# Redesigning a nanobody against an Enterococcus DUF4430 domain-containing protein

Target, the DUF4430 domain-containing protein: MKKKWLIAVSSLIMGGVLSACSTGNDKQMADTSQAGTTTTSEAQKLLVTIEIKEDGKQLVEKNIQVPVGTSVFDALKDSFEIKDDKGFITEIDGKSQDETAGKYWMYTVNGAEATVGAKDYVLNDKDTVVFELSSM

Starting nanobody, numbered sequentially like the target: EVQLVESGGGLVQPGGSLRLSCAASGRTVSASMMGWFRQAPGQEREFVALIILYGDYEDYSDSAKGRFTISRDNAKNTVYLQMNSLKPEDTGVYFCAARVSLRPISTYWGQGTQVTVSS

This is the structural model for those sequences.
């Protein structure tokens, strides 16, 4: 009597079960309620690359994680020993600008030269920042 | 193509003042940094002053500090060098330079303006 494919009815149920499983995943929106909360505050780290160069030569490259809202200045300060004058970087890891040679620390983000100071540039995920010491 | 044109040079007595101007023109005048350099006969070109155009940063050579002031008029794409308390040692050709944020990033130079400090 166990040859019932009344279990053929089970096949139909399978379809419904699949939908329910999908819906169940939606109900695991326990995740949803969690996703609606502040789980993003600590999970929202940006992955940023900071490259330090002098006269076209790469000196250091670091891949770092920083919070959302981090500026170029703060990311640099967290990763390197720096000096600044009113937010303009004047030294990185003991390499100072050289006024006699006209060499200064300038930076690019994703290959584009900055149009704002480092304190005013808010990073995006996967940004590549290059600070380069070079003359005019 | 960017062009830099200096003006304001001339002959002045020691202790006098001059104001140099550098007007930038061209299709895409977008500079991150502008500055002044000088060259006396038989000497290498030396740094005088610069201004970072995206921020509040100016820098001066030791010989310029306290006597020279760099400034910018963004509406006119012009940079100025106010030179006070001029000395014979300040004599030379003064060149304007601009670091232009184009691809590739390039430095452009003006033709120079003569400054002569002599009694």
């Amino acid at each position: 009597m166990k040859k019932k494919w009344l279990i053929a009815v089970s096949s139909l149920i399978m379809g419904g079960v699949l939908s329910a499983c999908s819906t169940g995943n939606d109900k695991q929106m326990a995740d949803t309620s969690q996703a609606g909360t502040t789980t993003t505050s600590e999970a929202q780290k940006l992955l940023v690359t900071i490259e330090i160069k002098e006269d076209g030569k790469q000196l250091v490259e670091k891949n770092i994680q920083v919070p959302v809202g981090t500026s170029v200045f703060d990311a640099l300060k967290d990763s390197f020993e720096i000096k600044d004058d009113k937010g303009f970087i004047t030294e990185i890891d003991g390499k100072s600008q050289d006024e006699t040679a006209g060499k200064y620390w300038m930076y690019t983000v994703n290959g584009a030269e900055a149009t704002v100071g480092a304190k005013d540039y808010v990073l995006n995920d996967k940004d590549t920042v290059v600070f380069e010491l070079s003359s005019m | 193509e960017v062009q830099l044109v200096e003006s304001g040079g001339g002959l002045v007595q020691p202790g006098g003042s001059l104001r140099l101007s550098c007007a930038a023109s061209g299709r895409t005048v977008s500079a991150s940094m502008m500055g002044w350099f000088r060259q006396a006969p038989g000497q290498e070109r030396e740094f005088v002053a610069l201004i970072i155009l995206y921020g509040d940063y100016e820098d001066y050579s030791d010989s310029a500090k306290g006597r020279f002031t760099i400034s910018r008029d963004n509406a006119k794409n012009t940079v100025y060098l106010q030179m006070n308390s001029l000395k014979p040692e300040d004599t030379g050709v003064y060149f304007c330079a601009a670091r232009v944020s184009l691809r590739p990033i390039s430095t452009y130079w003006g033709q120079g303006t003569q400054v002569t400090v002599s009694s």

All structures and outcomes here come from computation, not experiment.

## 1. Asp59Ile

Each round modifies the best design so far, the incumbent. Its CDR2 residue Asp59 hydrogen-bonds to target Gln97 and Tyr104, close to the like-charged Glu99. Does Asp59Ile make the association less stable?

Yes, predicted stability falls, so the incumbent stays. Isoleucine reaches target Phe88 but cannot form those hydrogen bonds, which apparently outweigh the charge repulsion.

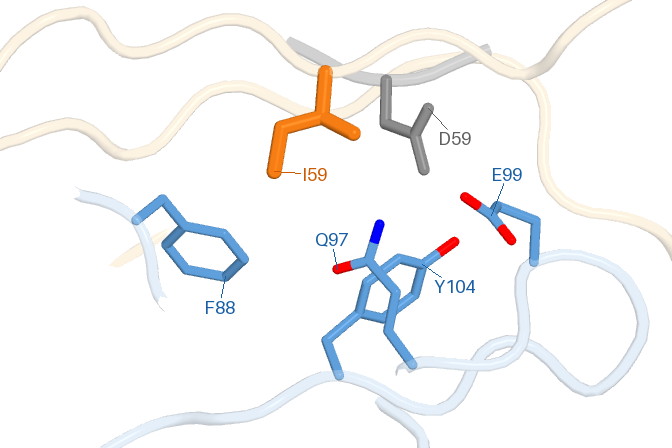
Asp59Ile, with the old side chain gray, the new one orange, and target Phe88, Gln97, Glu99 and Tyr104 blue. Each close-up shows one of several predicted models, with close polar atoms joined by dashes; the text follows the consensus of the predictions, so the two can differ.

## 2. Tyr54Leu

Tyr54 in CDR2 lies against target Met106 and the loop from Ala114 to Gly117. Does Tyr54Leu improve binding?

No, predicted binding worsens. Leucine keeps only target Thr115 and Val116, probably being too short to span the patch.

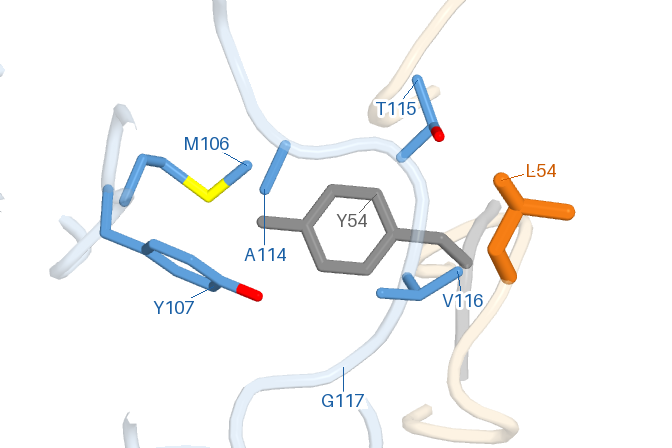
Tyr54Leu beside target Met106, Tyr107 and Ala114 through Gly117.

## 3. Ser101Val

Ser101 in CDR3 hydrogen-bonds to target Glu113. Can you tell whether Ser101Val damages the interface?

Binding is predicted to hold, and the incumbent keeps serine. Valine touches target Glu113 and Thr115, perhaps just repaying the lost bond.

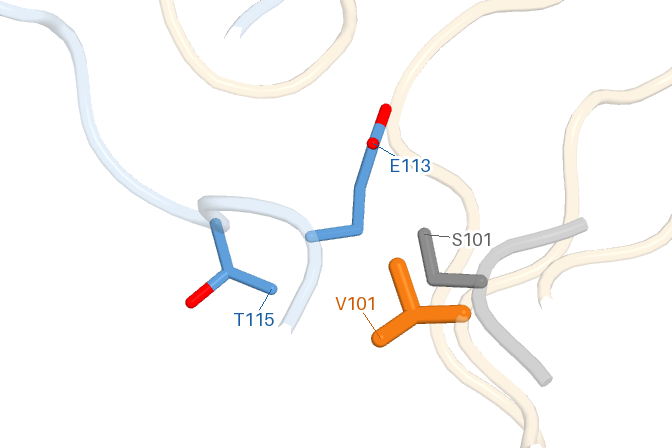
Ser101Val with target Glu113 and Thr115.

## 4. Tyr54Ser

Return to Tyr54, spread over target Met106 and the neighboring loop. True or false: Tyr54Ser would outperform the incumbent?

False, it is predicted to underperform. Despite a backbone hydrogen bond with target Gly117, serine loses Met106 and Ala114, again suggesting that the ring's reach matters.

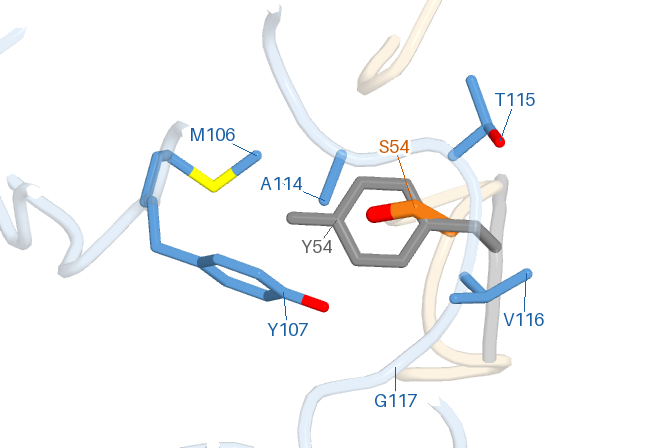
Tyr54Ser beside target Met106, Tyr107 and Ala114 through Gly117.

## 5. Arg99Leu

Arg99 in CDR3 rests against target Met106 and forms a salt bridge with Glu113. Does Arg99Leu destabilize the complex?

Yes, the modelled complex is less stable. Leucine touches only target Met136, and binder Ile105 leaves target Glu113. Arginine's length or charge seems useful here.

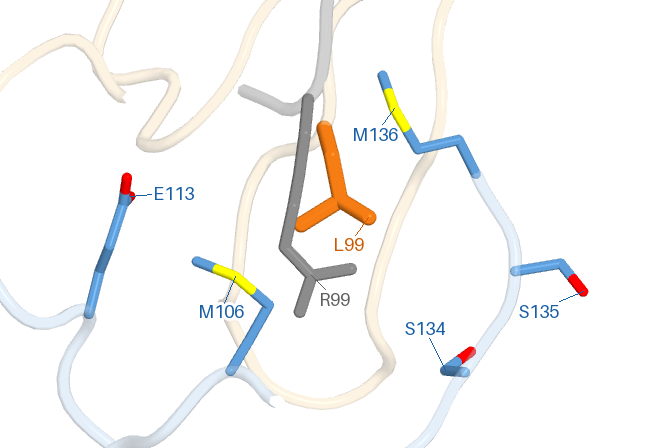
Arg99Leu among target Met106, Glu113 and Ser134 through Met136.

## 6. Ile52Lys

Ile52 in CDR2 nestles against target Phe88 and Met106. Does Ile52Lys strengthen binding?

No, predicted binding is far worse, and no reliable bound arrangement emerges. Pressing a charge into this hydrophobic patch is the likely cost.

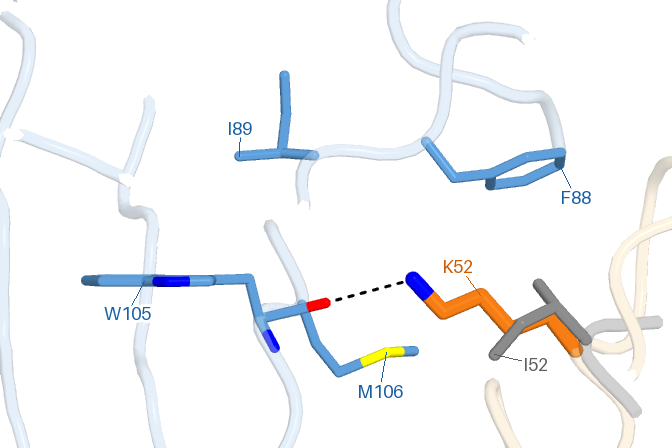
Ile52Lys near target Phe88, Ile89, Trp105 and Met106.

## 7. Leu50Val and Arg99Glu

Leu50 in CDR2 touches target Tyr104, while Arg99 pairs with target Glu113. Do Leu50Val and Arg99Glu together harm the interface?

Yes, binding is expected to suffer. Valine retains target Tyr104, while glutamate abandons Glu113 and hydrogen-bonds to Ser134. Charge repulsion is plausible, but neither substitution is tested alone.

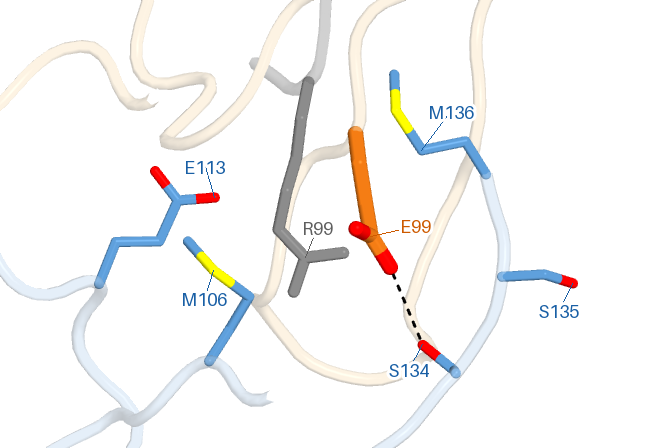
Arg99Glu among target Met106, Glu113 and Ser134 through Met136.

## 8. Ala98Met

Ala98 in CDR3 only grazes target Met136. True or false: Ala98Met would beat the incumbent?

False, it is predicted to bind less well. Methionine finds no lasting partner, and binder Ser32 loses its hydrogen bond to target Glu113. The bulk may displace neighboring residues.

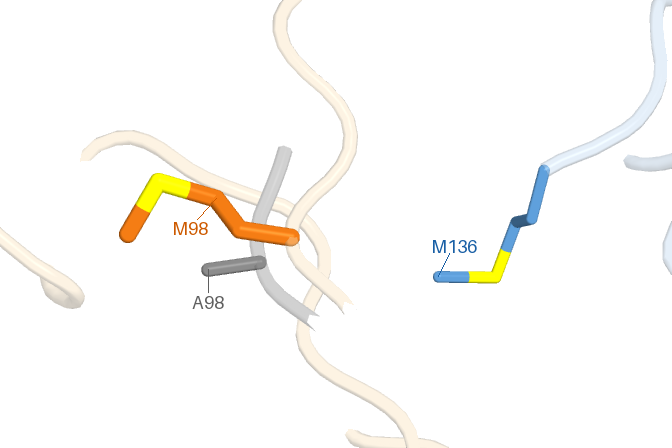
Ala98Met with target Met136.

## 9. Asp59Val

Recall Asp59's hydrogen bonds to target Gln97 and Tyr104. Does Asp59Val loosen the association?

Yes, computed stability drops, even with a new salt bridge from binder Lys65 to target Glu99. Valine touches target Tyr104 but, like isoleucine, forfeits the hydrogen bonds, including binder Tyr57's to target Gln97. This polar network appears important.

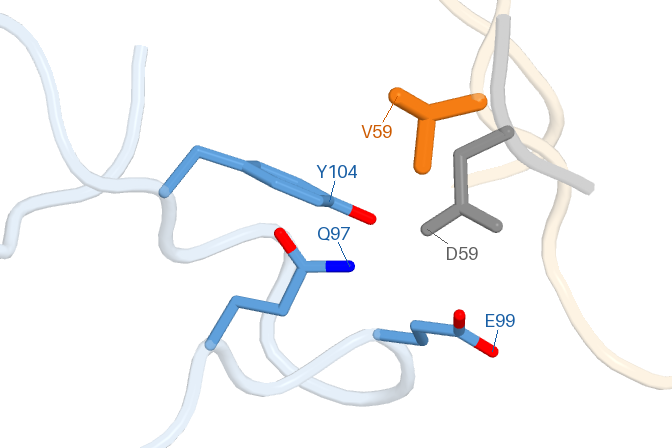
Asp59Val with target Gln97, Glu99 and Tyr104.

## 10. Leu50Tyr

Leu50 shares target Tyr104 with binder Asp59. Does Leu50Tyr improve binding?

No, predicted binding weakens. The new ring still meets target Tyr104, but Asp59 loses its hold on that residue, perhaps crowded out.

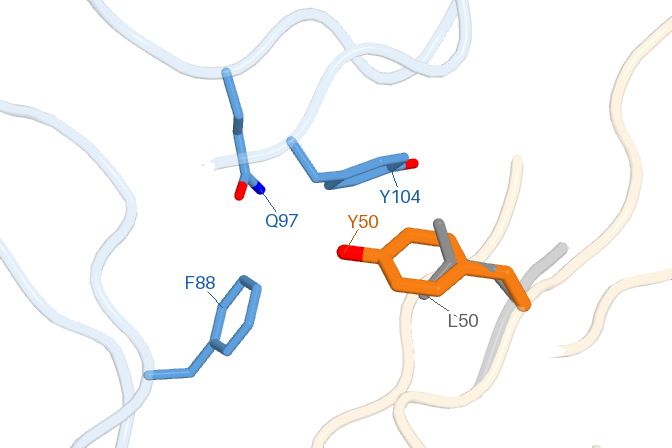
Leu50Tyr near target Phe88, Gln97 and Tyr104.

## 11. Met33Ala

Met33 in CDR1 contacts target Met106 and Met136. Would you say Met33Ala damages the interface?

No, it is predicted to benefit binding, and the variant becomes the incumbent. Alanine keeps target Met136, binder Phe47 gains target Gly102, and binder Tyr54 gains target Tyr107. Less bulk may let the surfaces settle together.

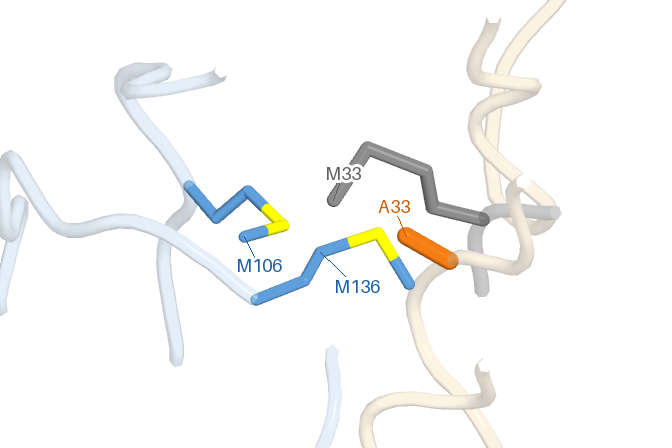
Met33Ala with target Met106 and Met136.

## 12. Ala33Pro and Tyr57Phe

Ala33 touches target Met136. Tyr57 in CDR2 lies against target Asp85, Phe88 and Tyr104 and hydrogen-bonds to Gln97. True or false: Ala33Pro with Tyr57Phe would outperform the incumbent?

False, the pair is predicted to do far worse, yielding no trustworthy model of the complex. Proline could strain the backbone, and phenylalanine lacks the bonding hydroxyl; either might be responsible.

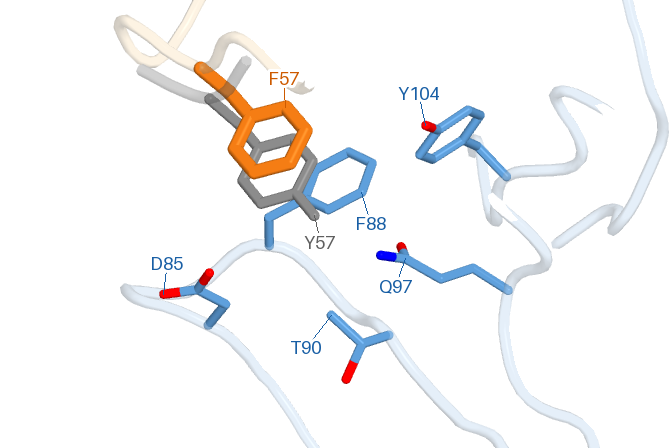
Tyr57Phe among target Asp85, Phe88, Thr90, Gln97 and Tyr104.

## 13. Ser30Pro and Ala31Pro

In CDR1, Ser30 brushes target Glu113, and Ala31 makes a backbone hydrogen bond to it. Do Ser30Pro and Ala31Pro make the association less stable?

No, predicted stability is about the same, and the incumbent stays. Neither proline holds a steady target contact, suggesting that these positions contribute little.

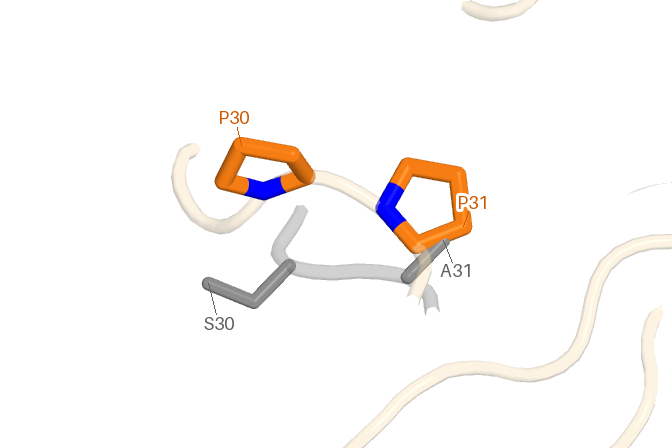
Ser30Pro and Ala31Pro, with the old binder laid onto the new pose and no target residue near enough to draw.

## 14. Ser30Asp and Ile105Pro

Ser30 skims target Glu113, and Ile105 in CDR3 now just reaches target Glu132. Do Ser30Asp and Ile105Pro improve binding?

Yes, predicted binding improves, and both enter the incumbent. Aspartate only grazes target Thr115, while proline settles against Thr108 and Glu113. Proline may steady CDR3, though the credit cannot be divided.

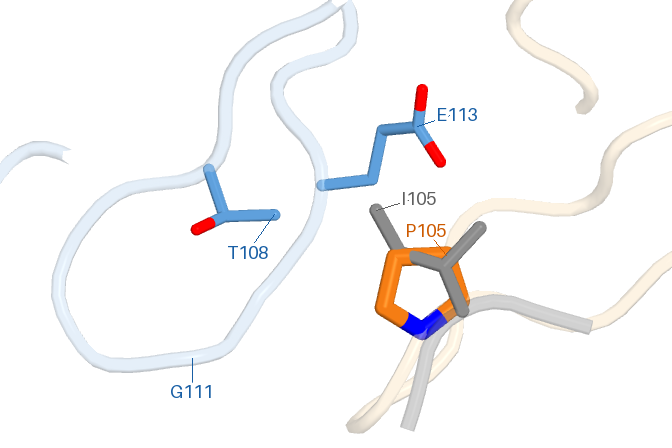
Ile105Pro with target Thr108, Gly111 and Glu113, the old binder laid onto the new pose.

## 15. Arg99Leu and Ser101Leu

Arg99 contacts target Met106 and pairs with Glu113, while Ser101 now lightly touches target Glu113 through Thr115. Do Arg99Leu and Ser101Leu damage the interface?

Yes, binding is predicted to suffer greatly. Leu99 meets target Met106 and Met136, and Leu101 meets target Met106, Thr108 and Glu113. The salt bridge is gone, and round 5 makes losing arginine the likelier cause.

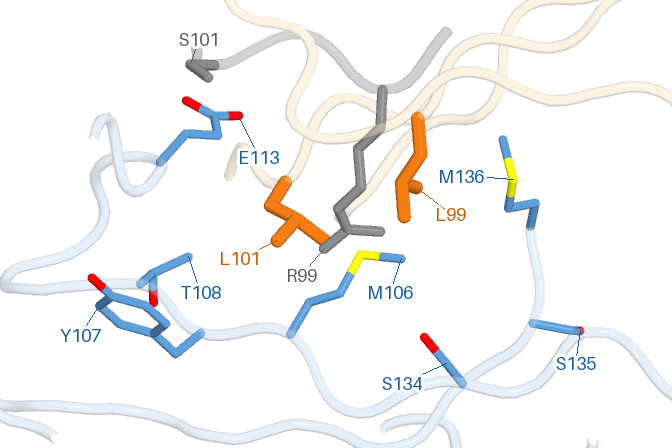
Arg99Leu and Ser101Leu among target Met106 through Thr108, Glu113 and Ser134 through Met136.

## 16. Ser101Leu

Take Ser101 alone, with its light touch on target Glu113 through Thr115. True or false: Ser101Leu would outperform the incumbent?

True, it is predicted to do better and becomes the incumbent. Leucine covers target Met106, Thr108 and Glu113, with a backbone hydrogen bond to Glu113; its length probably provides reach that valine lacked. This points to Arg99Leu as the liability in round 15. Yet Arg99 now lacks its salt bridge too, so the contacts do not fully explain its value.

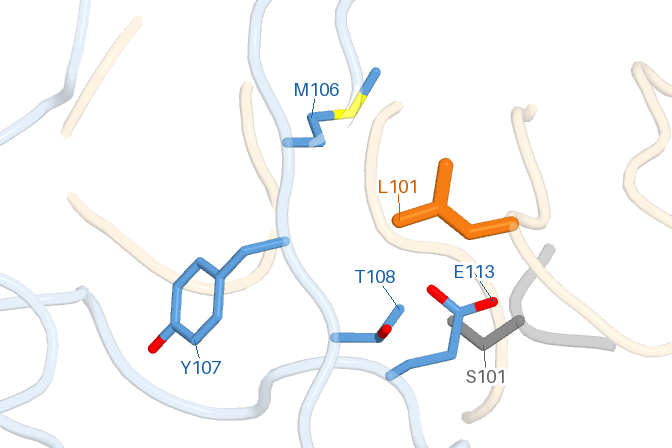
Ser101Leu with target Met106 through Thr108 and Glu113, the old binder laid onto the new pose.

## 17. Ser32Arg and Arg99Trp

Ser32 in CDR1 hydrogen-bonds to target Glu113, and Arg99 rests on target Met136. Do Ser32Arg and Arg99Trp destabilize the association?

Yes, predicted stability falls sharply. Arg32 touches target Glu113 without the hydrogen bond. Trp99 meets target Met106 and Met136, while binder Ala33 and Phe37 lose Met136. Crowding is plausible, from either substitution.

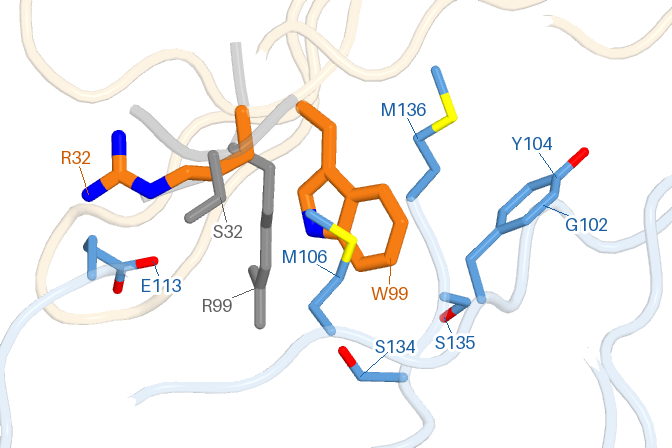
Ser32Arg and Arg99Trp with target residues including Met106, Glu113 and Met136.

## What this target wants

The best design carries Ser30Asp, Met33Ala, Ser101Leu and Ile105Pro, and is predicted to bind far better than the starting nanobody.

Final sequence: EVQLVESGGGLVQPGGSLRLSCAASGRTVDASAMGWFRQAPGQEREFVALIILYGDYEDYSDSAKGRFTISRDNAKNTVYLQMNSLKPEDTGVYFCAARVLLRPPSTYWGQGTQVTVSS

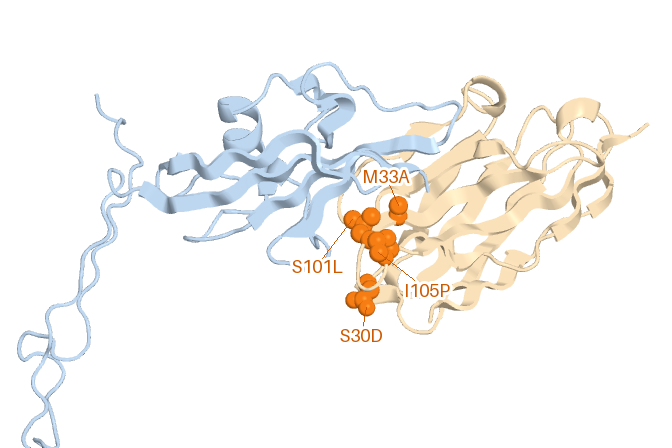
The final complex, target pale blue and binder pale orange, with side chains that differ from the start as orange spheres.

The predictions favor hydrophobic cover for the target's strands: Ile52 on target Phe88 and Met106, Leu50 on target Tyr104, and Leu101 on target Met106 and Thr108. Tyr54's large ring spans from target Met106 to the loop around Thr115. A small Ala33 sits against target Met136, alongside binder Phe37, Arg99 and Thr107.

They also favor polar partners around that core: Asp59 for target Gln97 and Tyr104, Tyr57 for target Gln97, and Ser32 and the CDR3 backbone for target Glu113. Asp30 and Pro105 are supported only as a pair.

On the binder, they argue against lysine at 52, smaller side chains at 54, hydrophobic ones at 59, added bulk at 50 or 98, and replacing Arg99.